# A nanobody against a Paludibacterium DUF3757 protein

The target is a DUF3757 domain-containing protein from Paludibacterium sp.

Target sequence: MVKVKIAWLTASLLTVMTPAWAGSSAHCPAIRDIKVRGMLYSARVDGGGKWLGIADAGSRGRVKTFDRAIIYPTEQPTGKAGDTRRLEDMPARFGKCSYNLEHGSVDLRFKPATQPVVFVSPRATASWQKETGAFDFRYFQCRQADPTACLFVYTD

Starting nanobody, numbered sequentially along the chain: EVQLVESGGGLVQPGGSLRLSCAASDYILSFDGMGWYRQAPGKGREFVAAIFRDGSLRYADSVKGRFTISRDNSKNTVYLQMNSLRAEDTAVYYCAAAYNVDTLAVYWGQGTQVTVSS

Predicted structure:
Amino acid sequence: MVKVKIAWLTASLLTVMTPAWAGSSAHCPAIRDIKVRGMLYSARVDGGGKWLGIADAGSRGRVKTFDRAIIYPTEQPTGKAGDTRRLEDMPARFGKCSYNLEHGSVDLRFKPATQPVVFVSPRATASWQKETGAFDFRYFQCRQADPTACLFVYTD
Amino acid sequence: EVQLVESGGGLVQPGGSLRLSCAASDYILSFDGMGWYRQAPGKGREFVAAIFRDGSLRYADSVKGRFTISRDNSKNTVYLQMNSLRAEDTAVYYCAAAYNVDTLAVYWGQGTQVTVSS
């Protein structure tokens, strides 16, 4: 019984291929990769560009913990009969990666080297949750202890 | 601290129009979003329309095609143009502003009454 099932599993040799789309992937920078110069907080984007944030007055110090990442869909499915579109299928922009500092907080903005960046979506949906904010605004939030778990994809 | 002052409410016949105004005490582009909610007697406050810092708009399904939200940065004011008014649009309309739309924290105006009655 185990022999027959094992033979079929090994014979398939089917590897799960990554999707054949022309986009790029990214994640919020790990805390160790964030450089601090005064009120300026930055990190490199794999493949070129940077994460950049300026701490508000009264916010300062080393980065302590990751708070969350936000993606803003630019359209909303209606939820009415006949509209089968999902929120994750809408055009979107990346919002921020937010970190707690020794004092206060800072938001890092996504600035890839290649333009235009038009579509941003969550890649690992288990890490992202749908939320509702002010004005019935629906968005994606990623609250992970490890900021690199907040994966997303973008096209240039 | 943040003050939002609504005006332009009143009594109007079905099919009529009103324009609501909301003047803000802070610069309106300091908010991530501004907009309108309404509350009919005996009901909860419901979302009506919003304009975001980037100029994108949202409308409740019940008002799409009839209501238009806009802003005038020089007057630091957000407007709600309400056309084709119906009896069910009768409510107190509240201006609202949020520094961040990815929270539920919202500043409220005092409200302006809109009554649609024949």

All structures and outcomes here are computed predictions, not measurements.

## CDR3 and its partners in CDR1 and CDR2

What is the verdict on the binder mutation V101K, in CDR3?

Result: Favourable, with stronger predicted binding. Valine lies against target A134, F135 and F137. Lysine keeps the backbone hydrogen bond to A134 and the F137 contact, and trades the other packing for Y72. Its longer chain may help by reaching that ring. This variant becomes the reference.

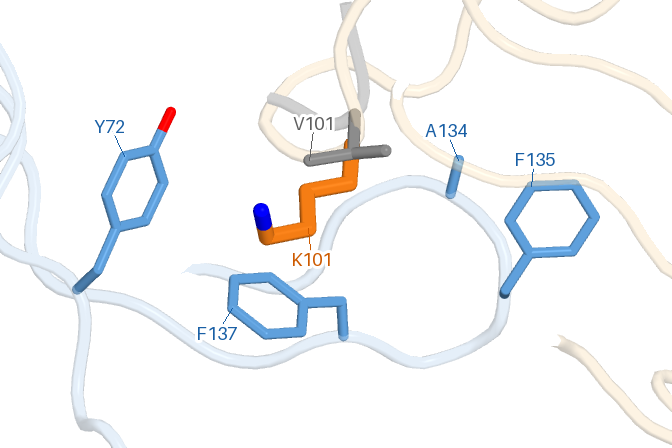
V101K beside target Y72, A134, F135 and F137, with the old side chain gray, the new one orange and target residues blue. Throughout, dashed lines are the polar contacts of just the one model drawn; the text follows the consensus of the predictions, so the two can differ.

Does pairing S56K in CDR2 with D102F in CDR3 favour or disfavour binding?

Result: The pair is predicted to favour it. Aspartate 102 forms salt bridges with target R68 and K96 and a hydrogen bond to Y72. Phenylalanine gives these up but keeps the backbone hydrogen bonds to R68 and Y139. It nestles among I70, Y72, F137 and Y139, a patch well suited to an aromatic ring, while binder K101 leaves Y72.

Binder position 56, previously without a steady contact, now puts a positive charge near target R93. The ring seems the likelier benefit, but neither mutation is tested alone. Both carry forward.

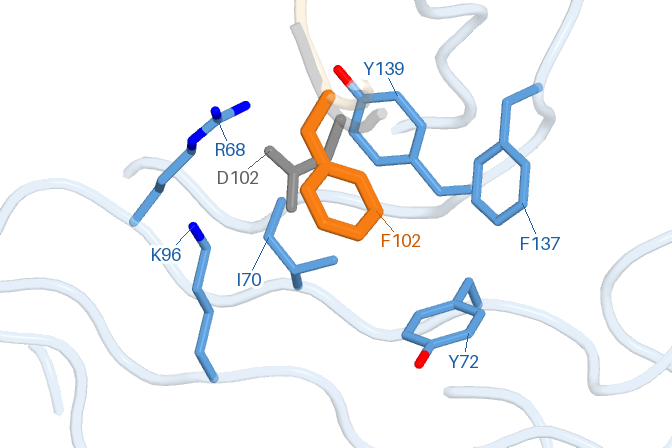
D102F among target R68, I70, Y72, K96, F137 and Y139.

Do M34S in CDR1 and N100E, T103S and V106M in CDR3 together improve, impair or maintain binding?

Result: They likely improve it, by prediction. Asparagine 100 only grazes target R68 and A134, whereas glutamate forms salt bridges with R68 and K96, the charges that binder D102 once paired with. Methionine 106 rests against target A134 and F135, where valine only skims A134.

Binder S103 keeps the backbone hydrogen bond to A134, position 34 stays at the fringe of F135, and binder A98 loses its F135 contact. The added charge pairing and packing plausibly contribute, though their shares are unknown. All four mutations enter the reference.

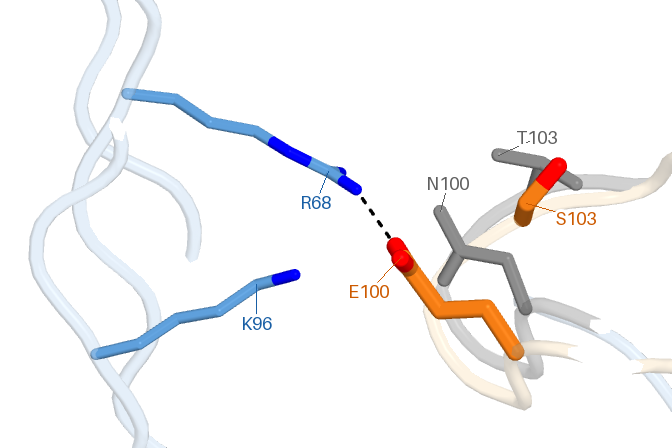
T103S and N100E with target R68 and K96.

## In and around the F135 pocket

In what direction, if any, does A50V in CDR2 move binding?

Result: Predicted binding stays about level. Alanine and valine both contact target F135, but with valine, binder F52 loses F135 and binder R58 loses its packing against target Q76. The extra bulk may simply displace other contacts. The reference keeps alanine.

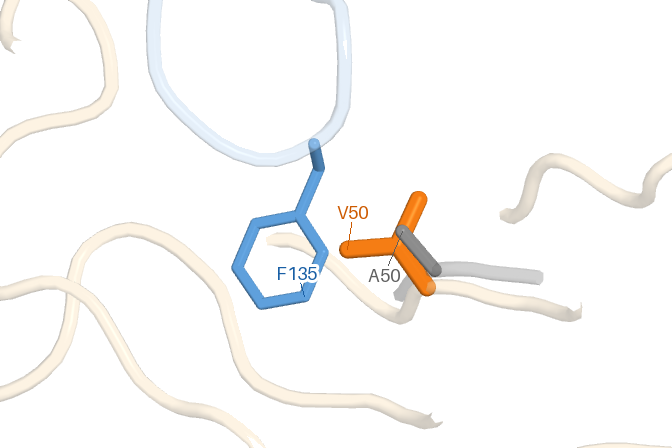
A50V beside target F135.

What does A105K in CDR3 do to the interaction?

Result: Nothing notable in the model. Neither side chain touches the target steadily, so the new charge has no evident partner. The mutation is not kept.

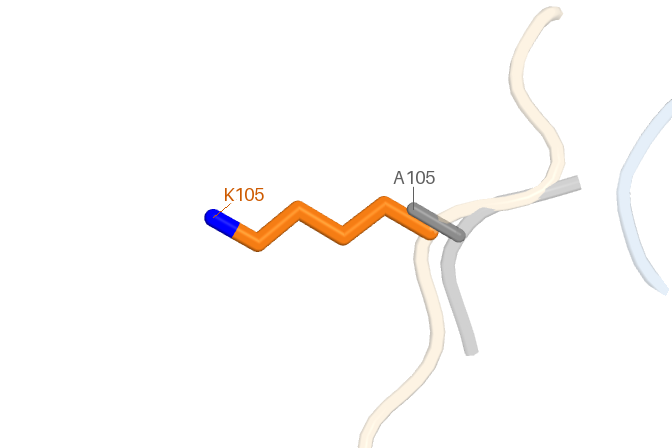
A105K, with no target residue close enough to draw.

What would you expect from S34M, restoring methionine in CDR1?

Result: Expect roughly unchanged binding. Either residue only brushes target F135, which suggests that M34S contributes little to the earlier combined gain. Serine stays.

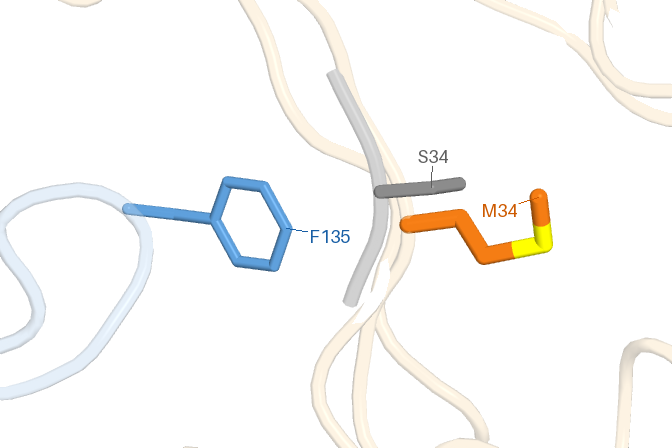
S34M near target F135.

## CDR3 and the surrounding loops

What is the verdict on S103L in CDR3?

Result: Unfavourable, with far weaker predicted binding. The backbone hydrogen bond to target A134 survives, but nearby contacts suffer. Binder E100 loses its salt bridge to target R68, F102 loses its backbone hydrogen bond to R68, and F52 leaves target F137. A new salt bridge between binder D61 and target K80 does not compensate. Leucine is probably too bulky here and shifts the loop. The reference keeps serine.

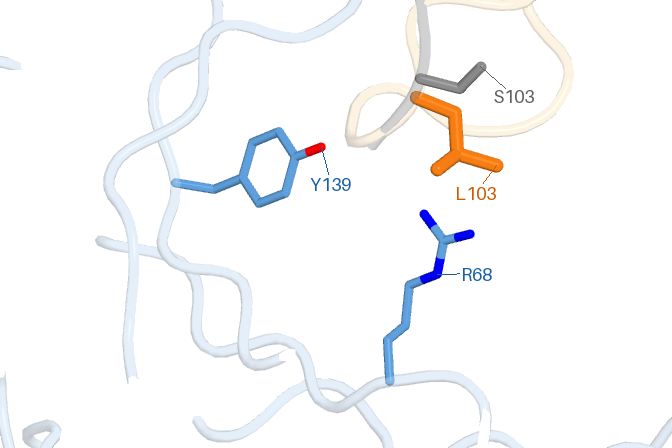
S103L near target R68 and Y139.

Do G33P and S34G in CDR1, R58N in CDR2 and S103A in CDR3 together favour or disfavour binding?

Result: They strongly disfavour predicted binding, and the model cannot place the binder reliably. In the reference, binder G33 and S34 skim target F135, R58 contacts Q76 and the backbone of P77, and S103 bonds to A134 through its backbone. Adjacent proline and glycine could reshape CDR1, but no single mutation can be blamed. None is kept.

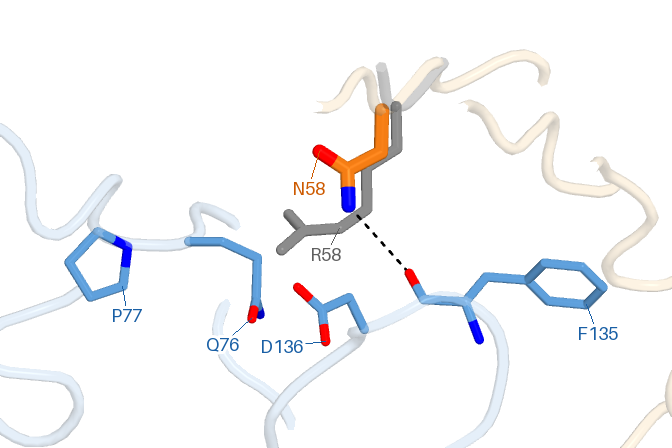
R58N with target Q76, P77, F135 and D136.

Do A97I and F102L, both in CDR3, improve, impair or maintain binding?

Result: They are predicted to impair it greatly. Binder position 97 remains marginal to target F135. Leucine 102 touches the same I70, Y72, F137 and Y139 as phenylalanine but loses the backbone hydrogen bond to R68, and binder E100 parts from R68 and K96. Either the missing ring or the added bulk at 97 could unsettle the loop. The reference stands.

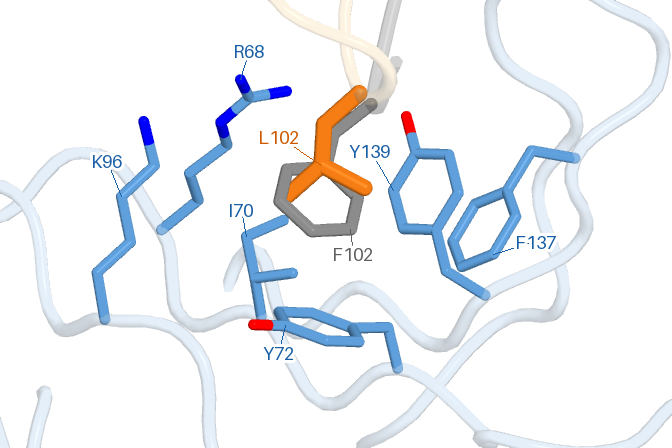
F102L among target R68, I70, Y72, K96, F137 and Y139.

## Contacts near target G133, Q76 and F135

Which way, if any, does L104S in CDR3 move binding?

Result: In no clear direction, as computed. Leucine lies against target G133, while serine only grazes A134. That hydrophobic contact seems to matter little. Leucine remains in the reference.

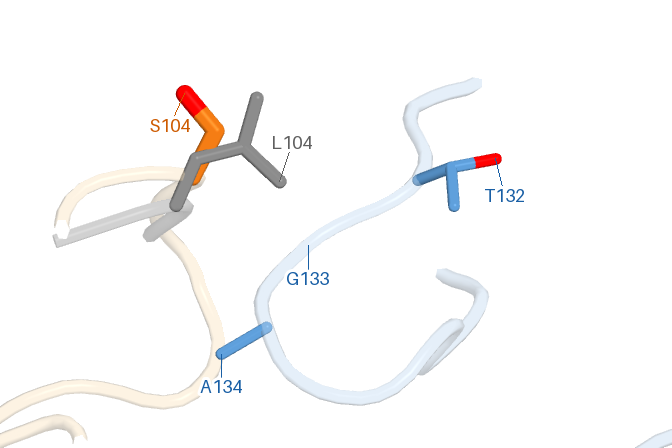
L104S beside target T132, G133 and A134.

What do A50V and R58N, both in CDR2, do to the interaction?

Result: The predicted interaction holds about steady. Valine again contacts target F135 while binder F52 loses it. The shorter asparagine gives up arginine's contacts with target Q76 and P77. Since A50V alone is also neutral, those contacts look dispensable. Neither mutation is adopted.

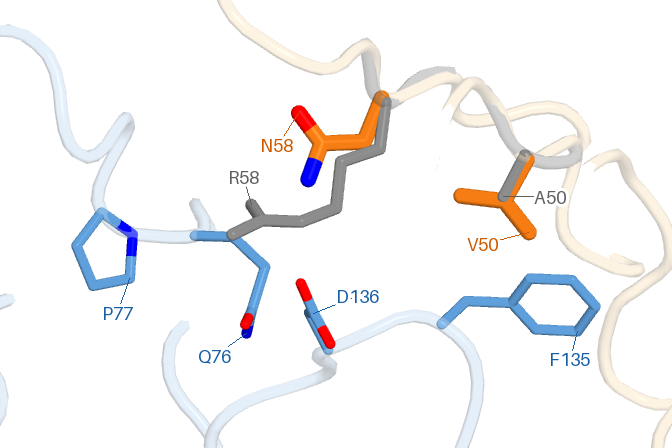
R58N and A50V with target Q76, P77, F135 and D136.

## Across the binding loops

What would you expect from G33M in CDR1, F52Y in CDR2, and K101N and F102M in CDR3?

Result: Expect much weaker binding, with no trustworthy modelled arrangement. The mutations alter binder F52 against target F135 and F137, K101 against F137, and F102 in its aromatic patch. They also add bulk at G33, beside F135. Disturbing so much packing could explain the loss, but the causes cannot be separated. The reference stays.

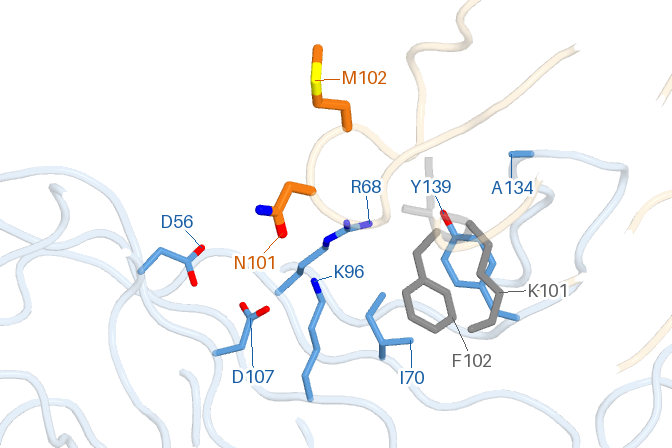
F102M and K101N, laid onto the earlier design's pose, with target D56, R68, I70, K96, D107, A134 and Y139.

What is the verdict on G33Y and S34G in CDR1 with A96I and L104F in CDR3?

Result: Very unfavourable for predicted binding, again without a dependable placement. In the reference, binder A96 contacts target F135, G33 and S34 border it, and L104 meets G133. Larger residues at 33 and 96 may crowd F135, though this is not isolated. The variant is set aside.

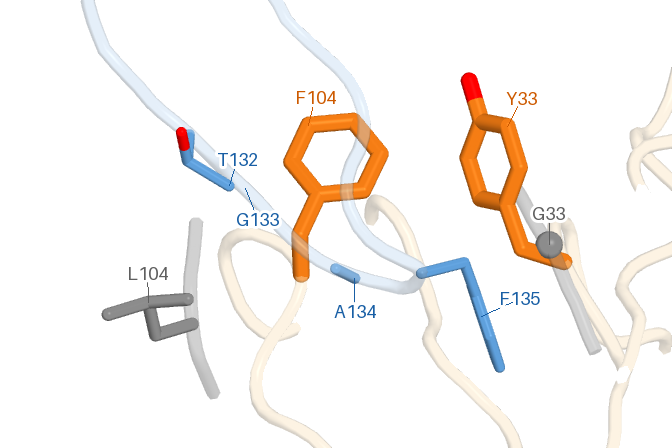
L104F and G33Y, laid onto the earlier design's pose, with target T132, G133, A134 and F135.

Do A97S and S103Q, both in CDR3, favour or disfavour binding?

Result: They disfavour it in the prediction. Binder position 97 still skims target F135, and 103 keeps its backbone hydrogen bond to A134, so the contacts do not explain the decline. Poor room for glutamine would fit the leucine result, but A97S may share responsibility. Neither carries forward.

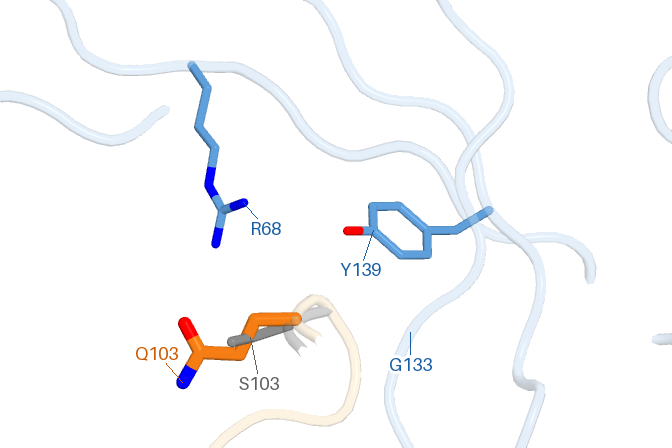
S103Q near target R68, G133 and Y139.

Do E100S and F102P in CDR3 improve, impair or maintain binding?

Result: They are predicted to impair it severely, leaving the binder's position uncertain. Serine lacks glutamate's charge for target R68 and K96. Proline lacks the aromatic ring that meets I70, Y72, F137 and Y139, and cannot donate a backbone hydrogen bond. Either change could be costly. The reference is unchanged.

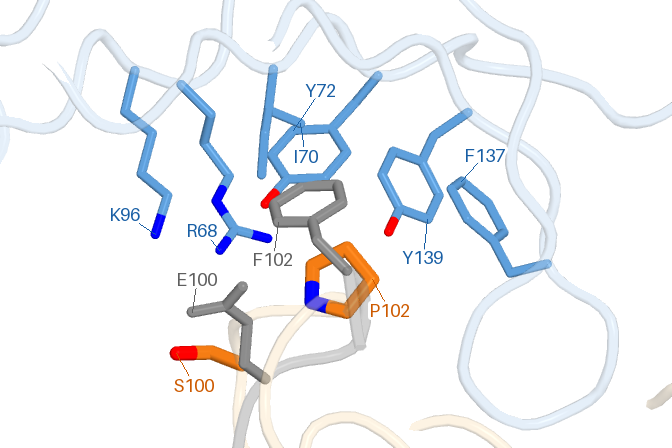
F102P and E100S with target R68, I70, Y72, K96, F137 and Y139.

In what direction, if any, does L29P in CDR1 move binding?

Result: Predicted binding stays put. Neither residue makes a steady target contact, and the loop apparently tolerates proline here. Leucine is retained.

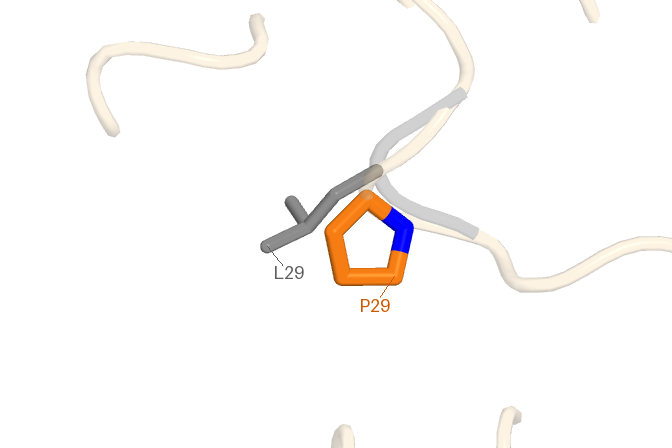
L29P, with no target residue near enough to show.

## What this target wants

The best design carries M34S, S56K, N100E, V101K, D102F, T103S and V106M. Its interface is confidently modelled, and its predicted binding is far better than the start's.

Final sequence: EVQLVESGGGLVQPGGSLRLSCAASDYILSFDGSGWYRQAPGKGREFVAAIFRDGKLRYADSVKGRFTISRDNSKNTVYLQMNSLRAEDTAVYYCAAAYEKFSLAMYWGQGTQVTVSS

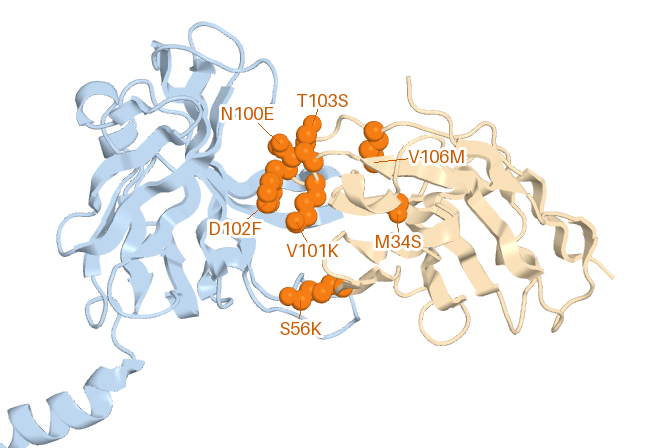
The final complex, with the target pale blue, the binder pale orange and side chains that differ from the start as orange spheres.

The predictions favour enclosing target F135 with aromatic binder residues Y37, F47 and F52, small A50 and A96, and flexible M106. Binder Y37 also hydrogen-bonds to the backbone of F135.

In CDR3, they favour an acid at 100 facing target R68 and K96, lysine over valine at 101, and an aromatic ring at 102 against target I70, Y72, F137 and Y139. Binder position 103 appears to need a small side chain, and the backbones of 101 and 103 hold target A134.

Binder positions 29, 34, 50, 58, 104 and 105 tolerate the substitutions tried in the neutral variants, without predicted gain. The predictions argue against bulk at 103 and against changes that pull E100 and F102 from target R68. Replacing F102 or G33, or enlarging A96 or A97, also looks risky, although that evidence comes only from combined mutations.